Student: The binder covers a helical patch and neighboring loops and strand on a HIT domain-containing protein from Nitrospirales.

The target is: MNTTIKKFGYPNACLKEFSQWVVLLRPQQVTLGSLVLICREEATAFSQISAEAFTELPKIIREIETNVSRTFAYSKINYLMLMMVDPEVHFHVIPRYDTPRLFSQQQFSDHGWPGPPDLKNANDISEEVYQNILSHLKNNWIHDF

The starting antibody Fv is: VH: QVQLQESGPGLVKPSETLSLTCTVSGFSVSSYHWHWVRQAPGKGLEWLGVIKQGGIIVYNTPFTSRLTISVDTSKNQFSLKLSSVTAADTAVYYCAREDKFALDHWGQGTLVTVSS VL: EIVLTQSPDFQSVTPKEKVTITCRASQSVYFLLHWYQQKPDQSPKLLIKHASTLESGIPSRFSGSGSGTDFTLTINSLEAEDAATYYCQQGLKIPLTFGQGTKLEIK

Computed backbone of the complex, before any changes:
Amino acid sequence: MNTTIKKFGYPNACLKEFSQWVVLLRPQQVTLGSLVLICREEATAFSQISAEAFTELPKIIREIETNVSRTFAYSKINYLMLMMVDPEVHFHVIPRYDTPRLFSQQQFSDHGWPGPPDLKNANDISEEVYQNILSHLKNNWIHDF
Amino acid sequence: QVQLQESGPGLVKPSETLSLTCTVSGFSVSSYHWHWVRQAPGKGLEWLGVIKQGGIIVYNTPFTSRLTISVDTSKNQFSLKLSSVTAADTAVYYCAREDKFALDHWGQGTLVTVSS
Amino acid sequence: EIVLTQSPDFQSVTPKEKVTITCRASQSVYFLLHWYQQKPDQSPKLLIKHASTLESGIPSRFSGSGSGTDFTLTINSLEAEDAATYYCQQGLKIPLTFGQGTKLEIK
């Protein structure tokens, strides 16, 4: 298990484990339902992940988008591969919202809409609200697309 | 076991507001997604909107200006209001539960007639 | 929005025969296609979820198949109680949409 997976809160934040990737709920909810998609491999450049890891992505992307769109009704979704601090291959998966959403009695905003995601301006949420997002996605998650 | 029951007036005058309540038993209204679907006499099924677990509400586009869905967790109910009704809104109105993307439980339906 | 087209609109069928109803989606819905039965003056009843999973309490003569855009509901050895209207419904995208329905009658 690579250091990026541990740092983003595996196993407690884990929504789904695939053969070559894991999906975690992002610690800071830049937007409602922000995730991290992390390759299990130790590769530190996108070109260096295995063919198996590349081949799995279409299924994973379908599963993420289906589950997150049906759960939170996002307007668009962004995949950001940055890897500036955490070295193993991963995407920040950021649902985008053209209007605020109410969830768990709290308003969630997309501070960067319609521009790029504002990764430094996350929604200020309690641990209880974070756990509500996590359990909501886990409990409603449809597998194996 | 989950049971759903629609209630409300069966007759509504044109231009007024249609108001229905779905009472849920067997499960918390906070635990699933809850839908309104209607069926005009002799016609097919038309999806109106949903209140999602966690409180997100989504309406079918033609209804966004007239439709309000709400929830009352203390009574374990969710409700529909459709304003400015016409004869075209005459239908049987169903509430339904969504589990795992399918509508697995439906109320018995209630006919609402829009007539002078 | 995703349009679902059922075929046929109407079918008159002899008891004990096999019935096939099709549903075509205007774009892929993966396996998120559901089938409902509606008898006269009743609410819809979920028969098949996720293309092929039989709902609890539904007789095994009902089955579903397909994925993507093309789906089939099959009733093996039709019974008189199966006279109803059948609807497919996609659960992938809001707005949720239904097929126009297929009415089955017993000869």

Tutor: All structures and outcomes here are computed, with effects on binding estimated from modelled interfaces rather than measured. Numbering is sequential along each chain; H: and L: mark the heavy and light chains, and target residues have no prefix.

Student: H:F101 rests against T66, R70 and I142. Would H:F101N tighten or loosen the grip on the target?

Tutor: Neither, the prediction suggests. Asparagine keeps only I142, so the ring's wider contacts appear dispensable here.

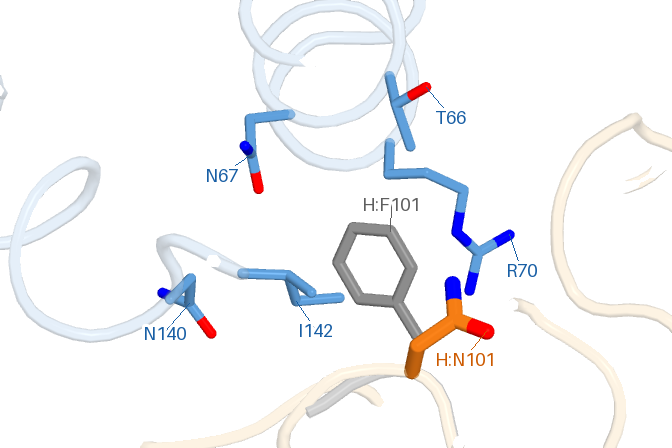
H:F101N near T66, R70 and I142, with the old side chain gray, the new one orange and target residues blue. These views use one predicted model apiece and draw its polar contacts as dashes; only those that persist from model to model count as bonds in the text.

Student: L:L92 leans on T66. Give me a call on L:L92D: keep, cut, or indifferent?

Tutor: Cut; predicted binding worsens. Aspartate hydrogen-bonds to T66, but that may not repay the cost of stripping water from a charge. H:Q53 also loses its bond to N140.

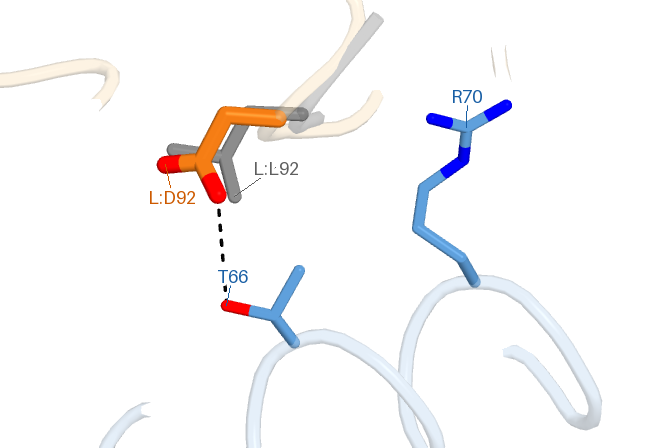
L:L92D beside T66 and R70.

Student: L:I94, in CDR-L3, has no steady target contact. With L:I94Y, would the binder hold on more firmly?

Tutor: Yes, far more firmly in the model, making this the baseline. Tyrosine lies against R70 and A73 and hydrogen-bonds to R70's side chain and backbone. Its long ring and hydroxyl probably supply an anchor, outweighing the bonds H:Q53 loses to H136 and N140.

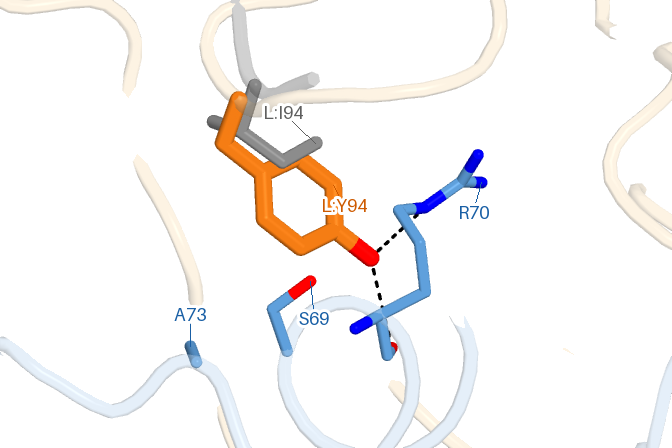
L:I94Y with S69, R70 and A73.

Student: L:F31 touches I142 and F145, and the L:G91 backbone bonds to R70. Would L:F31Y/L:G91S tighten or loosen the grip?

Tutor: Loosen it, by prediction. Serine keeps the backbone bond, while tyrosine retains I142 but trades F145 for a bond to H143's backbone. Lost aromatic packing may contribute.

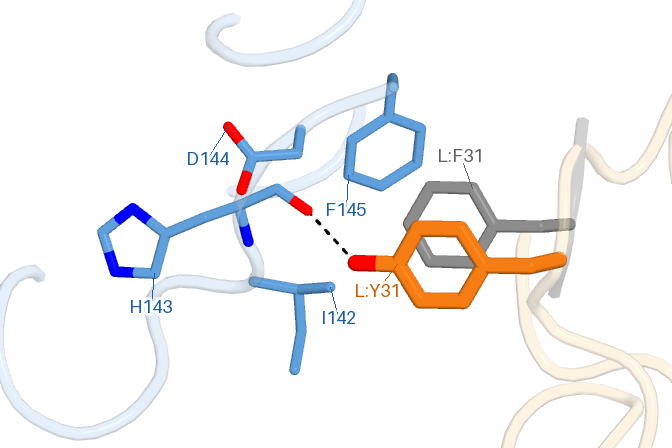
L:F31Y among I142, H143 and F145.

Student: L:L32 sits against F145, and L:L96 grazes R70. Your call on L:L32T/L:L96Y?

Tutor: Cut; predicted binding worsens sharply. No reliable bound arrangement emerges, so contacts cannot tell us which substitution is responsible.

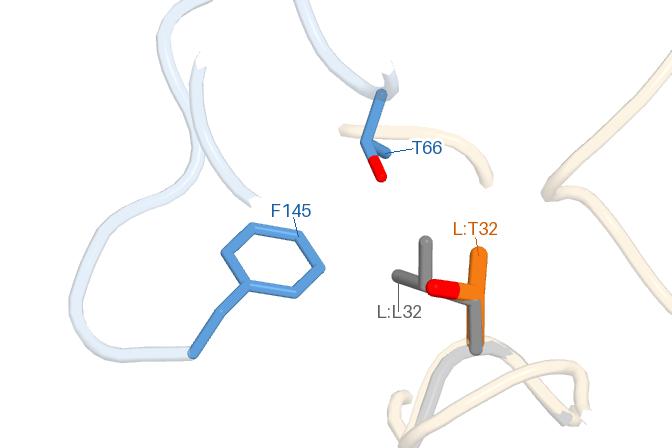
L:L32T laid onto the earlier design's pose, near T66 and F145.

Student: H:G54 shares a backbone hydrogen bond with S104. Changing it along with L:L96, would H:G54N/L:L96N hold more firmly?

Tutor: No, a much weaker hold is expected. The model cannot place this candidate with confidence, leaving the cause open.

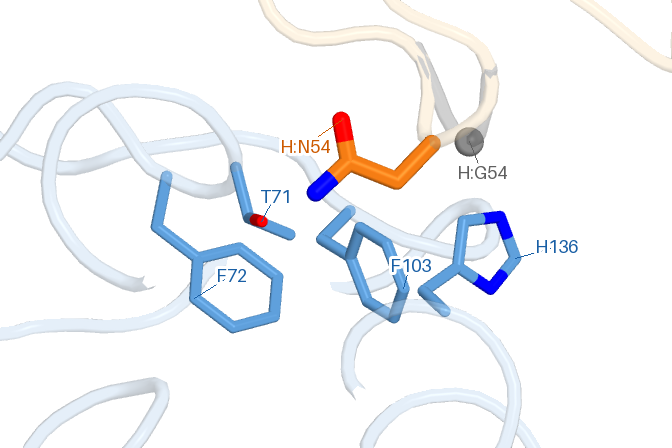
H:G54N overlaid on the earlier design's pose, near F72, F103 and H136.

Student: H:H33 hydrogen-bonds to N140. H:K52 touches T71 and bonds to R70's backbone, close to that arginine's positive charge. Would H:H33F/H:K52L tighten or loosen the grip?

Tutor: Tighten it, as modelled, and both join L:I94Y in the baseline. Phenylalanine meets T71 and N140, while leucine only brushes R70 through A73. Elsewhere, H:I56 gains R101 and L:L96 settles against R70. Relief of charge repulsion and added packing are both plausible reasons, but neither substitution is isolated.

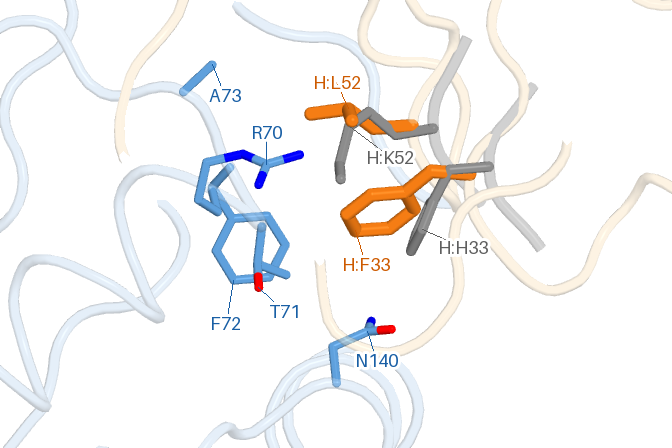
H:H33F/H:K52L around R70, T71 and N140.

Student: H:K100 touches I142 and bonds to N139's backbone; L:Y94 holds R70 and A73. Keep or cut H:K100Y/L:Y94Q?

Tutor: Cut; computed binding is much worse, with no trustworthy pose. I suspect the loss of the L:Y94 ring, though the heavy-chain change may also hurt.

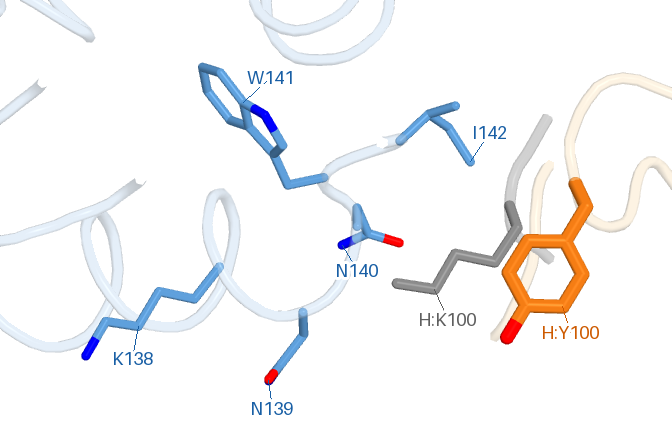
H:K100Y beside N139, W141 and I142.

Student: L:Y30 lies against R62 and F145, and L:G91 bonds to R70. Would L:Y30D/L:G91Y hold more firmly?

Tutor: No, far less firmly, by prediction, and its placement is uncertain. Removing one ring could cost packing and adding another could crowd R70, but that is conjecture.

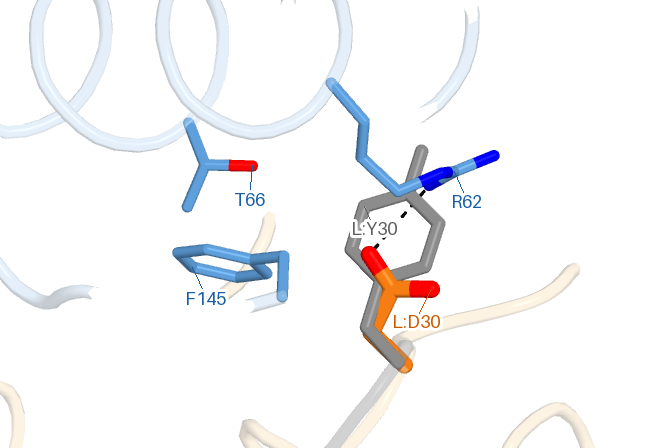
L:Y30D with R62, T66 and F145.

Student: H:F33 contacts T71 and N140, while H:G55 hardly reaches L102. Tighter or looser with H:F33G/H:G55R?

Tutor: Likely neither, in the model, so the baseline stays. Glycine gives up the ring's contacts and arginine settles against L102. These may cancel, or neither may matter much.

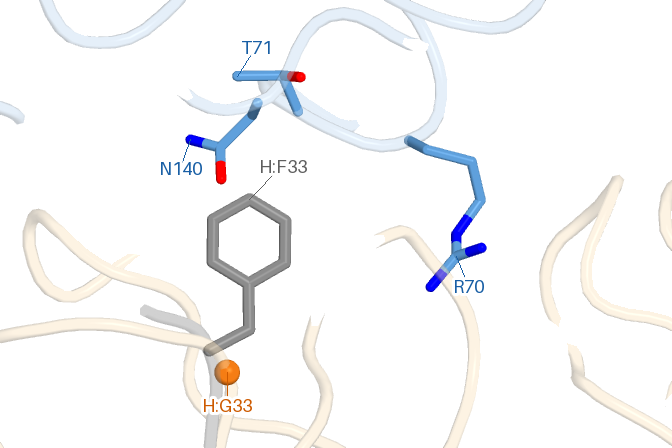
H:F33G near R70, T71 and N140.

Student: What is your call on L:Y94I, which reverts the tyrosine at R70 and A73?

Tutor: Cut; predicted binding worsens. Isoleucine only skims R70, without either hydrogen bond, and L:L96 loses its packing there too. That supports the tyrosine's role as an anchor.

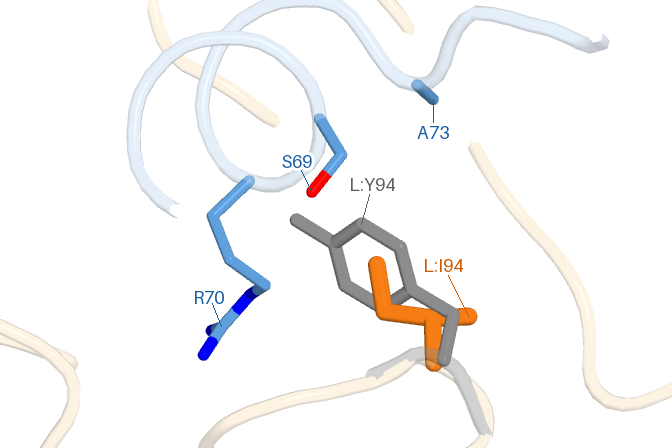
L:Y94I beside S69, R70 and A73.

Student: Would L:G91S alone, where the backbone bonds to R70, give a firmer hold?

Tutor: No, the expected hold is about the same. The bond survives, presumably because it needs no side chain. This points to L:F31Y as the liability in the earlier pair, although the baseline has since changed.

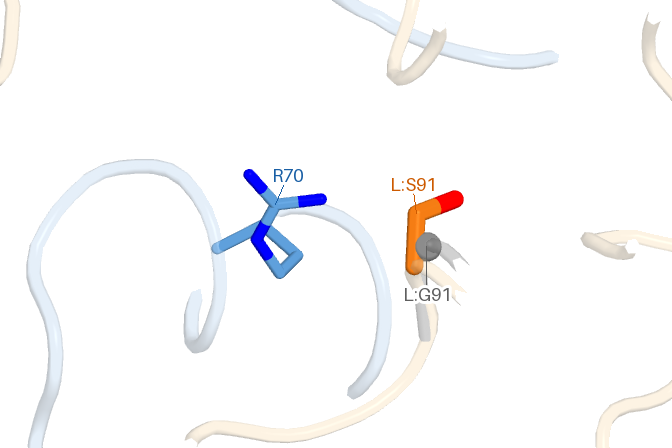
L:G91S next to R70.

Student: H:K100T/L:Y94A replaces the lysine at N139 and I142 and the tyrosine at R70 and A73. Does the grip tighten or loosen?

Tutor: It is predicted to loosen greatly, leaving no dependable pose. Alanine cannot reproduce the tyrosine's reach or bonds, but the lysine's share in the loss remains unknown.

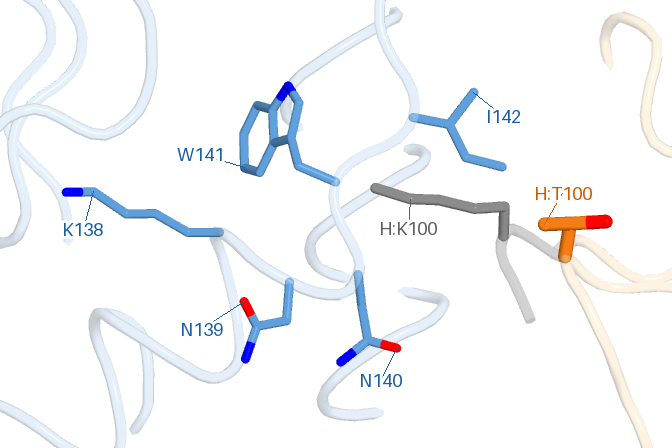
H:K100T near N139, W141 and I142.

Student: Back to L:L92, against T66. Is L:L92V keep, cut, or indifferent?

Tutor: Indifferent; computed binding is flat. Valine still touches T66. Given the aspartate result, nonpolar character seems to matter more here than exact size.

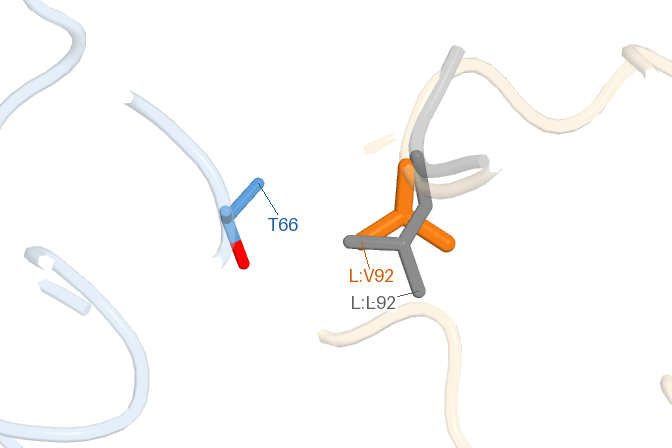
L:L92V beside T66.

Student: Would H:G54E, replacing the glycine bonded to S104, hold more firmly?

Tutor: No, about as firmly as before, in the model. Glutamate makes no lasting contact, so the S104 bond looks expendable. For H:G54N/L:L96N, suspicion shifts toward L:L96N, though asparagine need not behave like glutamate.

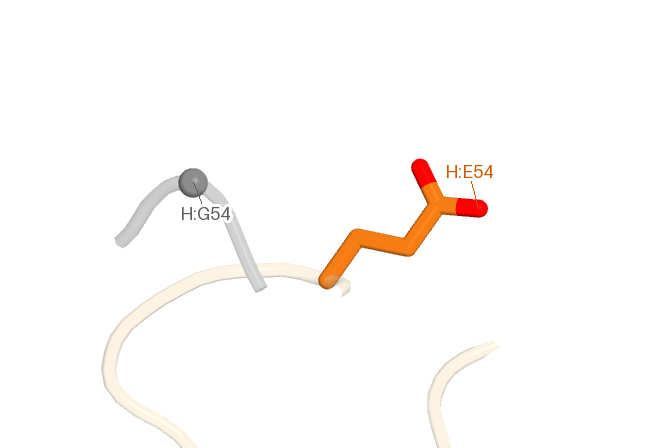
H:G54E with the old binder laid onto the new pose and no target residue close enough to draw.

Student: H:I56 touches F72 and R101, and L:L32 touches F145. Would H:I56Y/L:L32Y tighten or loosen the grip?

Tutor: Loosen it greatly, the prediction says. H:Y56 meets A73 and R101, hydrogen-bonding to the latter, while L:Y32 meets T66 and I142 and bonds to D144. Yet L:Y30, L:F31 and L:Y32 all now lack packing with F145. The larger rings may disrupt that nonpolar cluster at a cost the new bonds cannot repay.

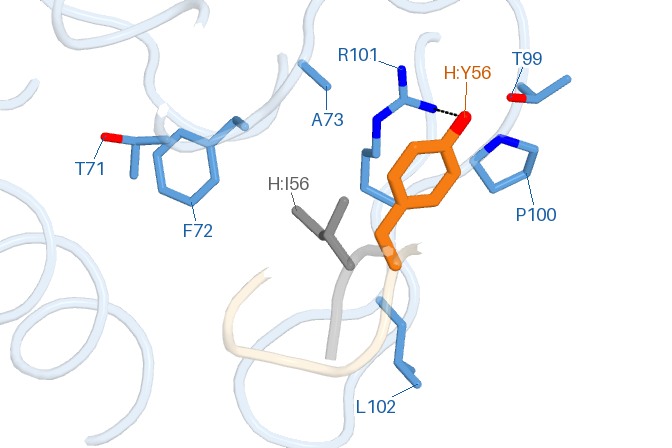
H:I56Y among F72, A73 and R101.

Student: And your call on L:F31Y/L:G91K, changing the ring at I142 and F145 and the glycine at R70?

Tutor: Cut; predicted binding falls steeply. Tyrosine keeps F145 and bonds to H143's backbone but loses I142. Lysine loses the backbone bond and puts positive charge beside R70, which also loses a bond from L:Y94 and packing from L:L96. Since the serine version suffers less, lysine's charge or bulk probably adds to the damage.

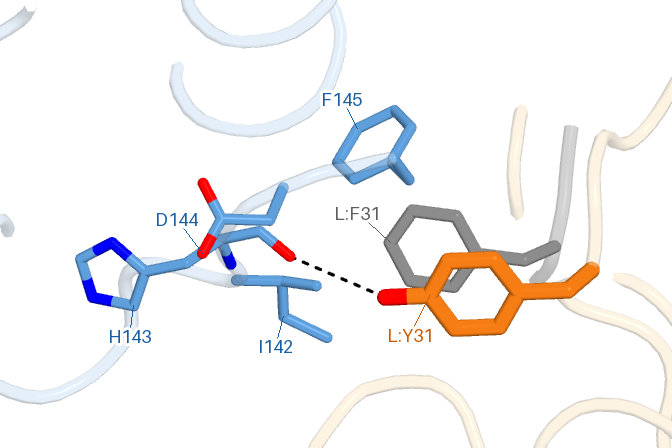
L:F31Y with I142, H143, D144 and F145.

Student: Which candidate comes out best overall?

Tutor: The one carrying H:H33F/H:K52L/L:I94Y. It is predicted to bind far better than the start, with a confidently modelled interface.

Its sequence is: VH: QVQLQESGPGLVKPSETLSLTCTVSGFSVSSYFWHWVRQAPGKGLEWLGVILQGGIIVYNTPFTSRLTISVDTSKNQFSLKLSSVTAADTAVYYCAREDKFALDHWGQGTLVTVSS VL: EIVLTQSPDFQSVTPKEKVTITCRASQSVYFLLHWYQQKPDQSPKLLIKHASTLESGIPSRFSGSGSGTDFTLTINSLEAEDAATYYCQQGLKYPLTFGQGTKLEIK

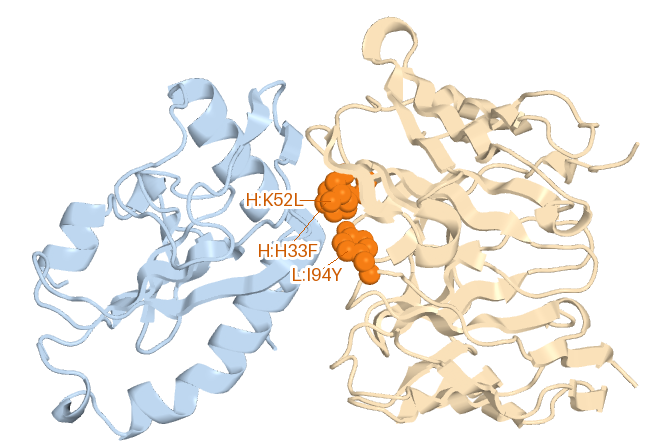
The whole final complex, with the target pale blue, the binder pale orange and side chains that differ from the start as orange spheres.

Student: So what does this target want from a binder?

Tutor: The predictions favor building around R70. Tyrosine at L:94 has the clearest support, offering both packing and hydrogen bonds. Around it sit a salt bridge from H:E98, leucine at L:96, and a small residue at L:91 whose backbone can accept a bond. The nonpolar pair H:F33 and H:L52 is favored over histidine and lysine.

They also favor nonpolar cover for F145 and I142, with L:Y30, L:F31 and L:L32 left in place, and leucine or valine at L:92 against T66. H:101 and H:54 appear more tolerant. The things to avoid are positive charge near R70, bulk at L:91, aspartate at L:92, and new hydrogen bonds bought at the expense of existing packing.